# Nanobody mutations against the ATP synthase epsilon subunit

The nanobody covered a patch of strands and loops on the epsilon subunit of Thermosipho F0F1 ATP synthase, where hydrophobic side chains lay beside acidic ones. All structures and effects on binding described here were computed, so they are plausible estimates and not measurements.

Target sequence: MRLKIYYPNGLYFDKEVDIVTVRTEVGEMGILKDRAPIIAKLKVDKVIAKKNDEKFEYIVDDGFLHCDGENVIIITEDVKDEINPHEYLGG

Starting nanobody sequence: QVQLVESGGGLVQAGGSLRLSCAASRRIFSNYRMAWFRQAPGKEREFVAKIGRYFGFPTYGDSVKGRFTISRDNAEYLVYLQMDSLKPEDTAVYYCAAIKFFRRRLSENSADYWGQGTQVTVSS

Co-folded model of the target and the binder:
Amino acid sequence: MRLKIYYPNGLYFDKEVDIVTVRTEVGEMGILKDRAPIIAKLKVDKVIAKKNDEKFEYIVDDGFLHCDGENVIIITEDVKDEINPHEYLGG
Amino acid sequence: QVQLVESGGGLVQAGGSLRLSCAASRRIFSNYRMAWFRQAPGKEREFVAKIGRYFGFPTYGDSVKGRFTISRDNAEYLVYLQMDSLKPEDTAVYYCAAIKFFRRRLSENSADYWGQGTQVTVSS
């Protein structure tokens, strides 16, 4: 399945992945190919994607996820590729 | 010097509605995430709502979700908090806040600027 992450400056991430793990308002969710269509509001937290042994880890700001079974689309206010308690996003 | 100014607080009966406003400088409004916090007597400051600076995605605290609405007016540099279905438990001083950096938790201590606060009192 294809993961795309959009933020205000455009397309941040666009790759084929096997699984996407996200944190939503109602809990943690793992997304596999052929999952039933879903729209979820994301928390400010990690988005984790894996392709074989390769791991992609990002922090997203507020946003939404849309999944149609083949595509996972995230639209977020901001995104970065690592978390640091002292590092700040924005500006 | 005051960089954020709240207004619109007052006394309202339970079940009533009230709209708070926060005026911010252009620099703060354009470069910071805007938020509302509140503090009841004898309690810690509590997150109420925040709104994104680009797409305007809102987020609410669990105790106010479904009753409160945060919005922004980009032309006037205003942030609003529409409070509906008010309860006595909503009685607090409400603070406008500006946050440059986001963290997984938007608890107290994350804001770079605070307003002086406006009192909201909900009578039963």

Residues are numbered sequentially along each chain, not by an antibody scheme. At the start, the binder's CDR2 loop lay against target Pro8, Phe64, Ile75 and Glu77, while CDR3 reached the area around target Ile59. Binder Arg33 and Lys50 faced the acidic loop carrying target Asp61 and Asp62.

## G52K and F102V

Binder Gly52 in CDR2 only grazed target Glu77, whereas Phe102 in CDR3 rested against target Val44, Ile59, Val60, Asp61 and Asp78. The variant was predicted to bind more weakly than the starting design. It could not be placed reliably, but lysine may have crowded the interface, or valine may have covered too little surface.

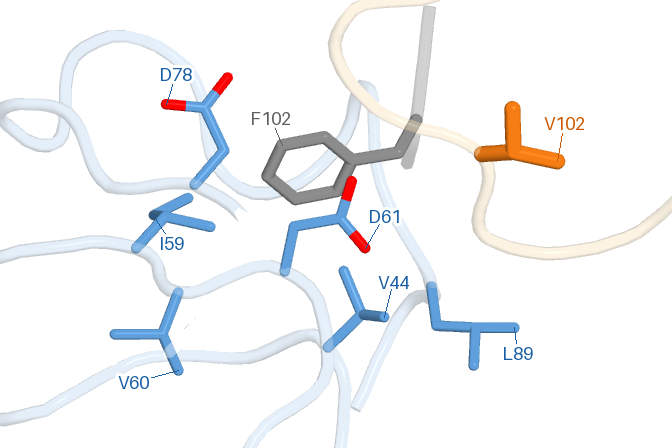
F102V beside target Val44, Ile59, Val60, Asp61 and Asp78, with the old side chain gray, the new one orange and target residues blue. Throughout, dashed lines are the polar contacts of just the one model drawn; the text goes by what most predictions agree on, which may be fewer bonds.

## S30D and S110E

Neither binder Ser30 in CDR1 nor Ser110 in CDR3 touched the target consistently. Making both acidic left predicted binding about the same, and the starting design was kept. The new residues also found no steady partner, which probably explains the result, although binder Phe101 gained contact with target Leu89.

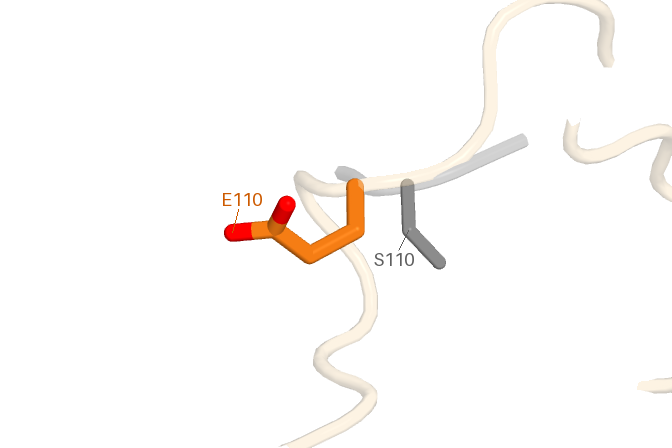
S110E, with no target residue near enough to be drawn.

## F55P and F101Y

Binder Phe55 in CDR2 nestled against target Tyr7, Pro8, Ile75, Thr76 and Glu77, with a backbone hydrogen bond to Glu77. Binder Phe101 in CDR3 touched target Tyr88. The predicted effect was negative, and no dependable pose emerged. Proline lacks both an aromatic ring and a backbone NH, making it the likelier cause.

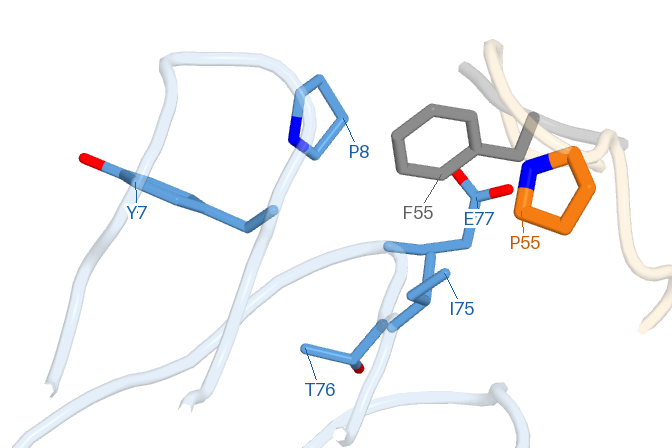
F55P among target Tyr7, Pro8, Ile75, Thr76 and Glu77.

## K50Y and T59E

In the binder's CDR2, Lys50 formed salt bridges with target Asp61 and Asp62, and Thr59 hydrogen-bonded to target Lys41 and Asp62. Replacing both weakened predicted binding. The new contacts were uncertain, but glutamate may have been repelled by the acidic loop, or tyrosine may have fitted poorly.

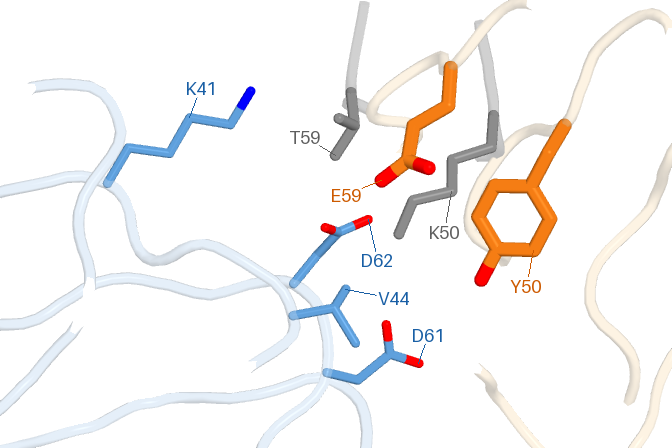
K50Y and T59E near target Lys41, Val44, Asp61 and Asp62.

## G52R and T59N

This variant replaced binder Gly52, at the edge of target Glu77, and binder Thr59, the partner of target Lys41 and Asp62. It was predicted to bind more weakly, with no clear placement. Although arginine would complement the nearby acids, there may have been too little room for it.

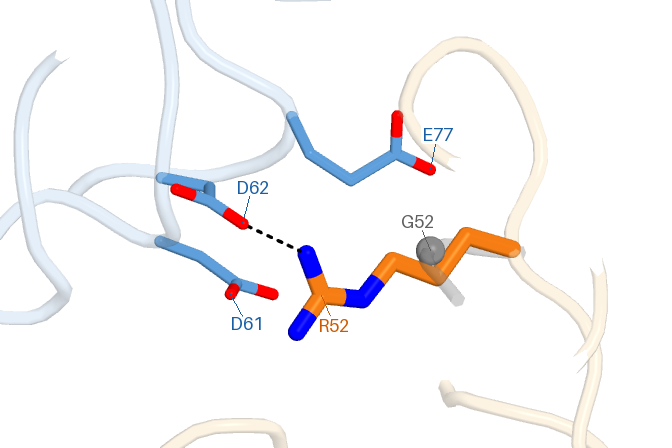
G52R beside target Asp61, Asp62 and Glu77.

## G52F and S110D

Binder Gly52, which brushed target Glu77, became aromatic, and binder Ser110, which had no steady contact, became acidic. The pair had a negative predicted effect and left the pose unresolved. Since an acid at position 110 had been tolerated earlier, bulk at position 52 seemed the more probable cause.

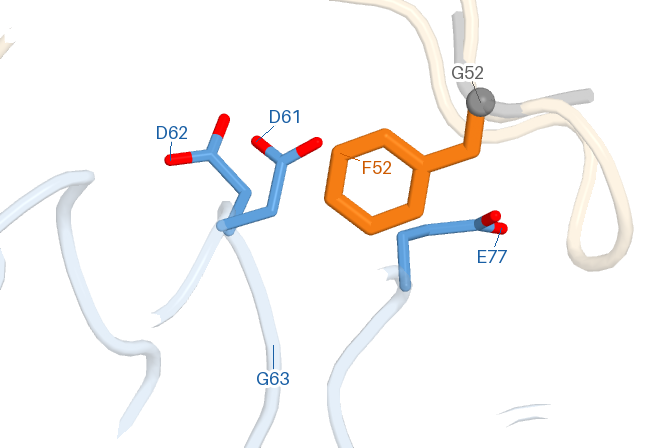
G52F near target Asp61, Asp62, Gly63 and Glu77.

## F57E and K100Y

Binder Phe57 in CDR2 lay across target Asp62, Gly63, Phe64, Ile75 and Glu77, while Lys100 in CDR3 hardly reached target Gly91. Weaker binding was predicted, without a trustworthy pose. Glutamate plausibly sacrificed hydrophobic packing and brought negative charge near the target's acids, although K100Y could have contributed.

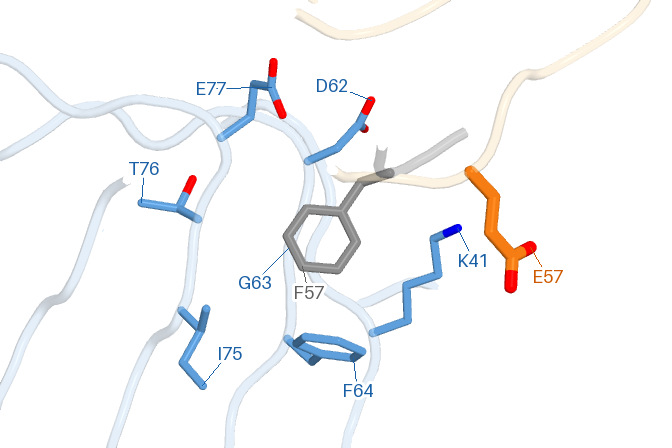
F57E with target Asp62, Gly63, Phe64, Ile75 and Glu77.

## R33K and F101Y

Binder Arg33 in CDR1 paired with target Asp61, and binder Phe101 leaned on target Tyr88. The predicted effect of these conservative mutations was neutral, and neither was retained. Lys33 preserved the salt bridge, Tyr101 met target His86, and binder Arg103 took up contact with Tyr88. Either basic side chain apparently served at position 33.

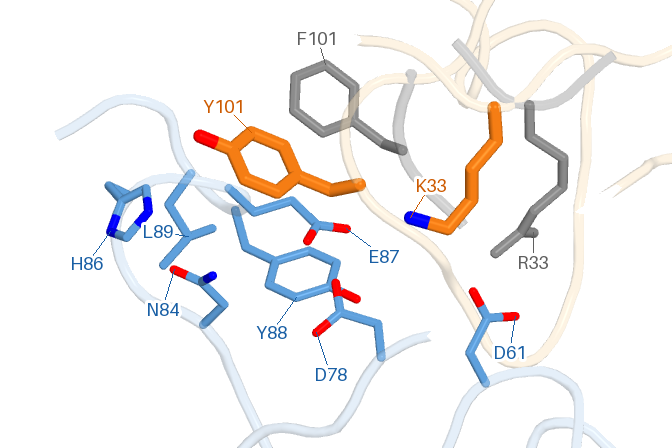
R33K and F101Y with target Asp61, Asp78, His86 and Tyr88.

## F101S and F102W

Serine replaced binder Phe101, next to target Tyr88, and tryptophan replaced binder Phe102, on the patch around target Ile59 and Val60. Predicted binding was about equal to that of the starting design, which remained the best design so far. The larger ring may have preserved packing, but the pose was too uncertain to show this.

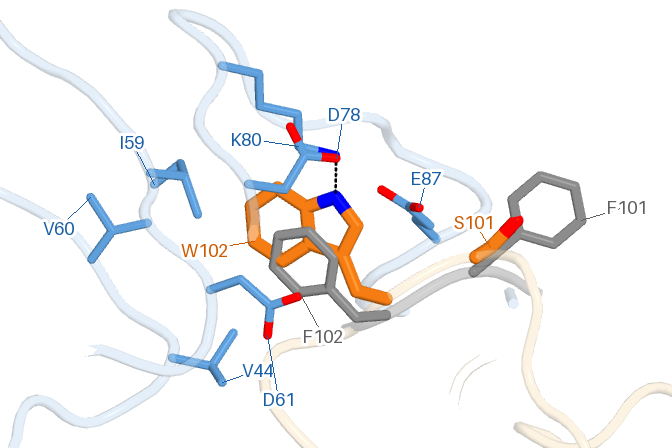
F101S and F102W near target Val44, Ile59, Val60, Lys80 and Glu87.

## K50S and F101Y

Binder Lys50, which bridged to target Asp61 and Asp62, was shortened, and binder Phe101, beside target Tyr88, gained a hydroxyl. Predicted binding hardly changed, and the variant was set aside.

Neither new residue held a steady contact, and the binder shifted. Its Arg33, Tyr54 and Phe55 gained contacts with target Asp62, Glu77 and Gly63, respectively. Its Phe55 and Phe57 lost packing against target Pro8 and Glu77, and its Thr59 lost the bond to Asp62. Arg33 may have compensated for the missing lysine.

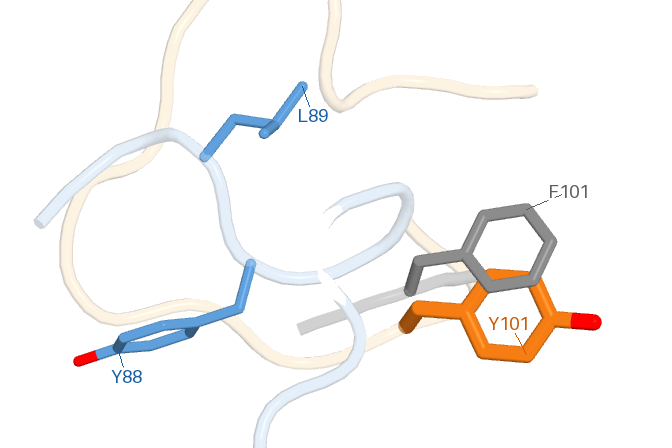
F101Y with target Tyr88 and Leu89.

## R33I and F55K

Binder Arg33 supplied a salt bridge to target Asp61, and binder Phe55 covered the surface around target Pro8 and Ile75. With both mutated, the nanobody was predicted to bind more weakly and had no well-defined position. Losing either the charge pair or the aromatic packing could account for this.

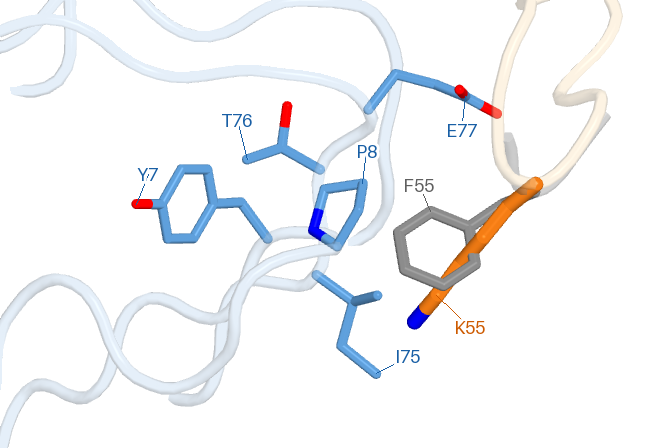
F55K, laid onto the earlier design's pose, beside target Tyr7, Pro8, Ile75, Thr76 and Glu77.

## G52F and Y54I

Binder Gly52 skimmed target Glu77, while its CDR2 neighbor Tyr54 touched target Pro8 and made a backbone hydrogen bond to Glu77. The predicted effect was negative, and the contacts could not be assigned. Every variant that enlarged Gly52 had fared worse, suggesting a need for space or backbone flexibility, though each carried a second mutation.

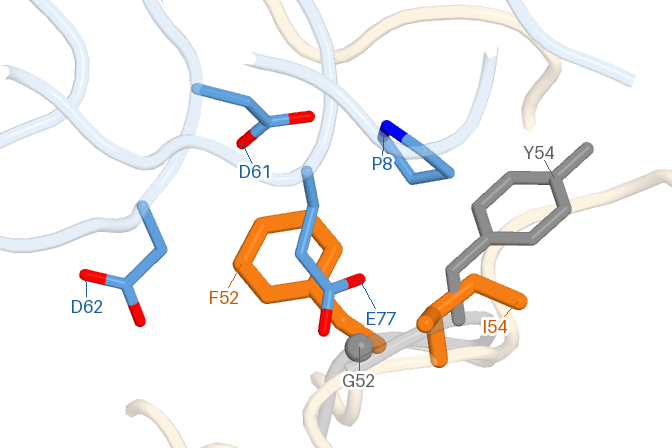
G52F and Y54I near target Pro8, Asp61, Asp62 and Glu77.

## F101D and F102Y

Binder Phe101, against target Tyr88, and binder Phe102, spanning target Val44, Ile59, Val60, Asp61 and Asp78, both became more polar. This variant was expected to bind more weakly. No reliable pose explained why, but aspartate may have been unfavorable near an acidic surface, or the tyrosine hydroxyl costly to bury.

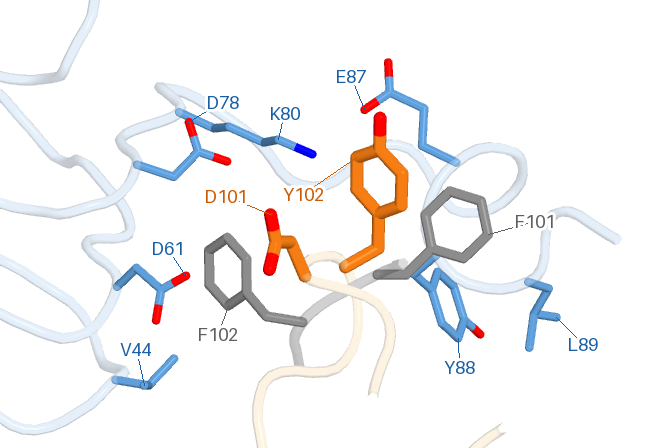
F101D and F102Y with target Val44, Asp61, Asp78, Glu87 and Tyr88.

## T59G and F101M

These mutations removed the binder Thr59 side chain, which bonded to target Lys41 and Asp62, and replaced binder Phe101 beside target Tyr88. The predicted effect was positive, and the variant became the best design so far.

Met101 lay against target Glu87 and Tyr88, Gly59 had no lasting contact, and binder Lys50 lost its bridge to target Asp61. Flexible methionine may have fitted better, or glycine may have relaxed CDR2, but the contacts did not clearly explain the gain.

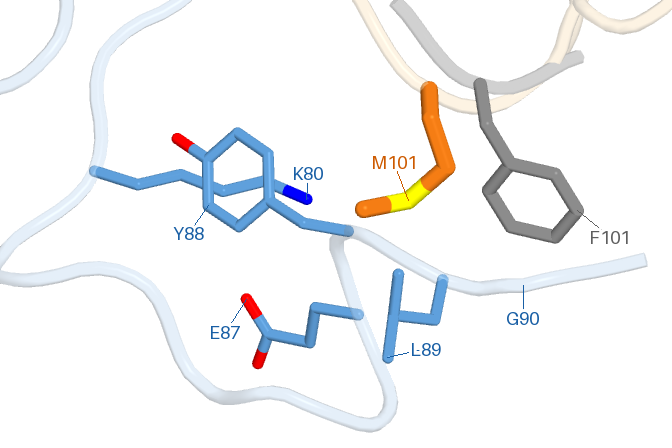
F101M near target Lys80, Glu87, Tyr88 and Leu89.

## Y54D and R105N

In the design carrying T59G and F101M, binder Tyr54 contacted target Pro8 and Glu77, while Arg105 in CDR3 had no steady partner. Mutating both gave a variant predicted to bind far more tightly, and it became the best design so far.

Asp54 kept the Pro8 contact and the backbone hydrogen bond to Glu77, despite the like charges, and Asn105 remained unengaged. Binder Arg33 exchanged a salt bridge with target Asp78 for one with Asp62, binder Arg53 paired with Asp78, and binder Phe57 reached target Thr76. Binder Phe102 and Arg104 lost packing against target Val44 and Asp45, respectively. The benefit may have come from this rearrangement, and neither mutation could be credited alone.

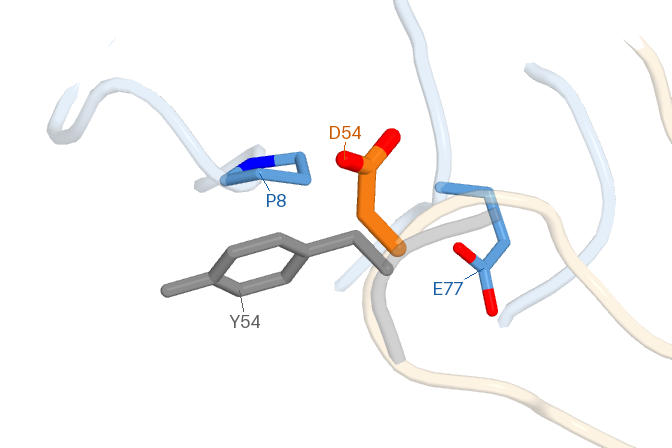
Y54D beside target Pro8 and Glu77.

## G56K and F57N

In the best design so far, binder Gly56 and Phe57 both made backbone hydrogen bonds to target Glu77, and the ring covered the area around target Phe64 and Ile75. The predicted effect of replacing them was strongly negative, and the variant was dropped. Its placement was unclear, but lost aromatic packing, distortion of the CDR2 turn or both were plausible causes.

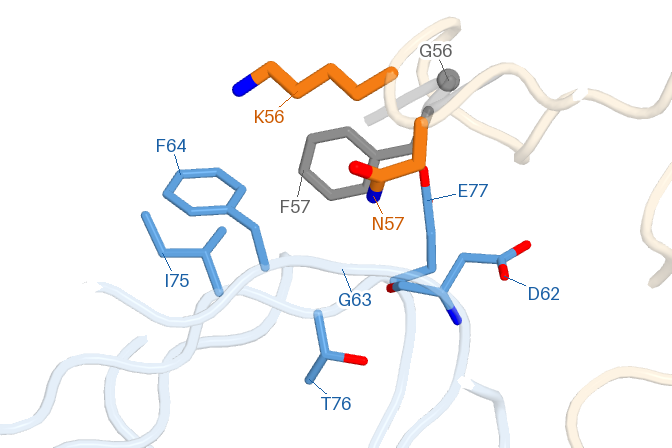
G56K and F57N, laid onto the earlier design's pose, with target Asp62, Phe64, Ile75 and Glu77.

## R33K and S107T

Binder Arg33 now bridged to target Asp61 and Asp62, while Ser107 in CDR3 made no consistent contact. The variant was predicted to bind more tightly than the best design so far, and both mutations were kept.

Lys33 held the same salt bridges and Thr107 gained no steady partner, so these contacts did not explain the improvement. R33K had been neutral alongside F101Y, so the difference may reflect the accompanying mutation or the changed background.

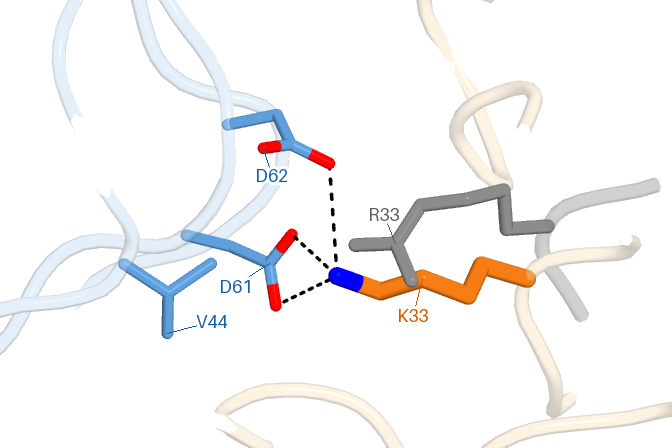
R33K near target Val44, Asp61 and Asp62.

## The final design and what the target favors

The best design overall carried R33K, Y54D, T59G, F101M, R105N and S107T, and was predicted to bind far more tightly than the start, with a confidently modelled interface.

Final sequence: QVQLVESGGGLVQAGGSLRLSCAASRRIFSNYKMAWFRQAPGKEREFVAKIGRDFGFPGYGDSVKGRFTISRDNAEYLVYLQMDSLKPEDTAVYYCAAIKMFRRNLTENSADYWGQGTQVTVSS

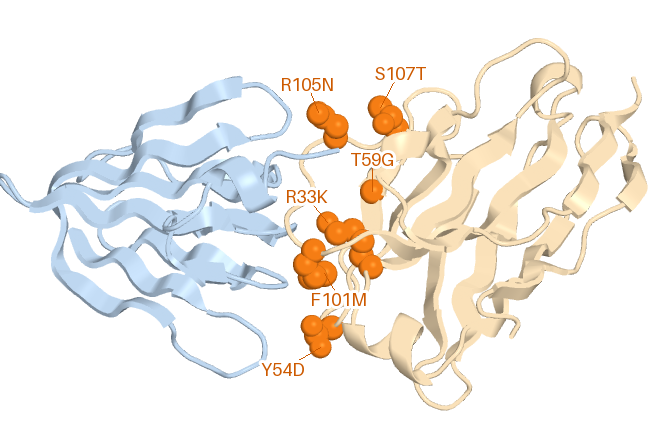
The final complex, with the target pale blue, the binder pale orange and the side chains that differ from the start as orange spheres.

The predictions favored aromatic packing bordered by positive charge. Binder Phe55 and Phe57 covered target Tyr7, Pro8, Phe64 and Ile75, and binder residues 53 to 57 made backbone hydrogen bonds to target Glu77. Binder Phe102 covered target Ile59, Val60, Val79 and Lys80, and tryptophan was its only replacement that appeared tolerated. Around these rings, binder Lys33 paired with target Asp61 and Asp62, Lys50 with target Asp62, Arg53 with target Asp78, and Arg104 with target Asp45.

Binder positions 54, 59 and 101 allowed more variety, with aspartate, glycine and methionine in the best design, and Lys50 could give way to serine in one variant. Because mutations came in pairs, preferences at single positions remain inferences. Within that limit, the predictions favored keeping a basic residue at 33, large hydrophobic rings at 55, 57 and 102, and glycine at 52 and 56, and avoiding bulky replacements for those glycines or small or polar replacements for those rings.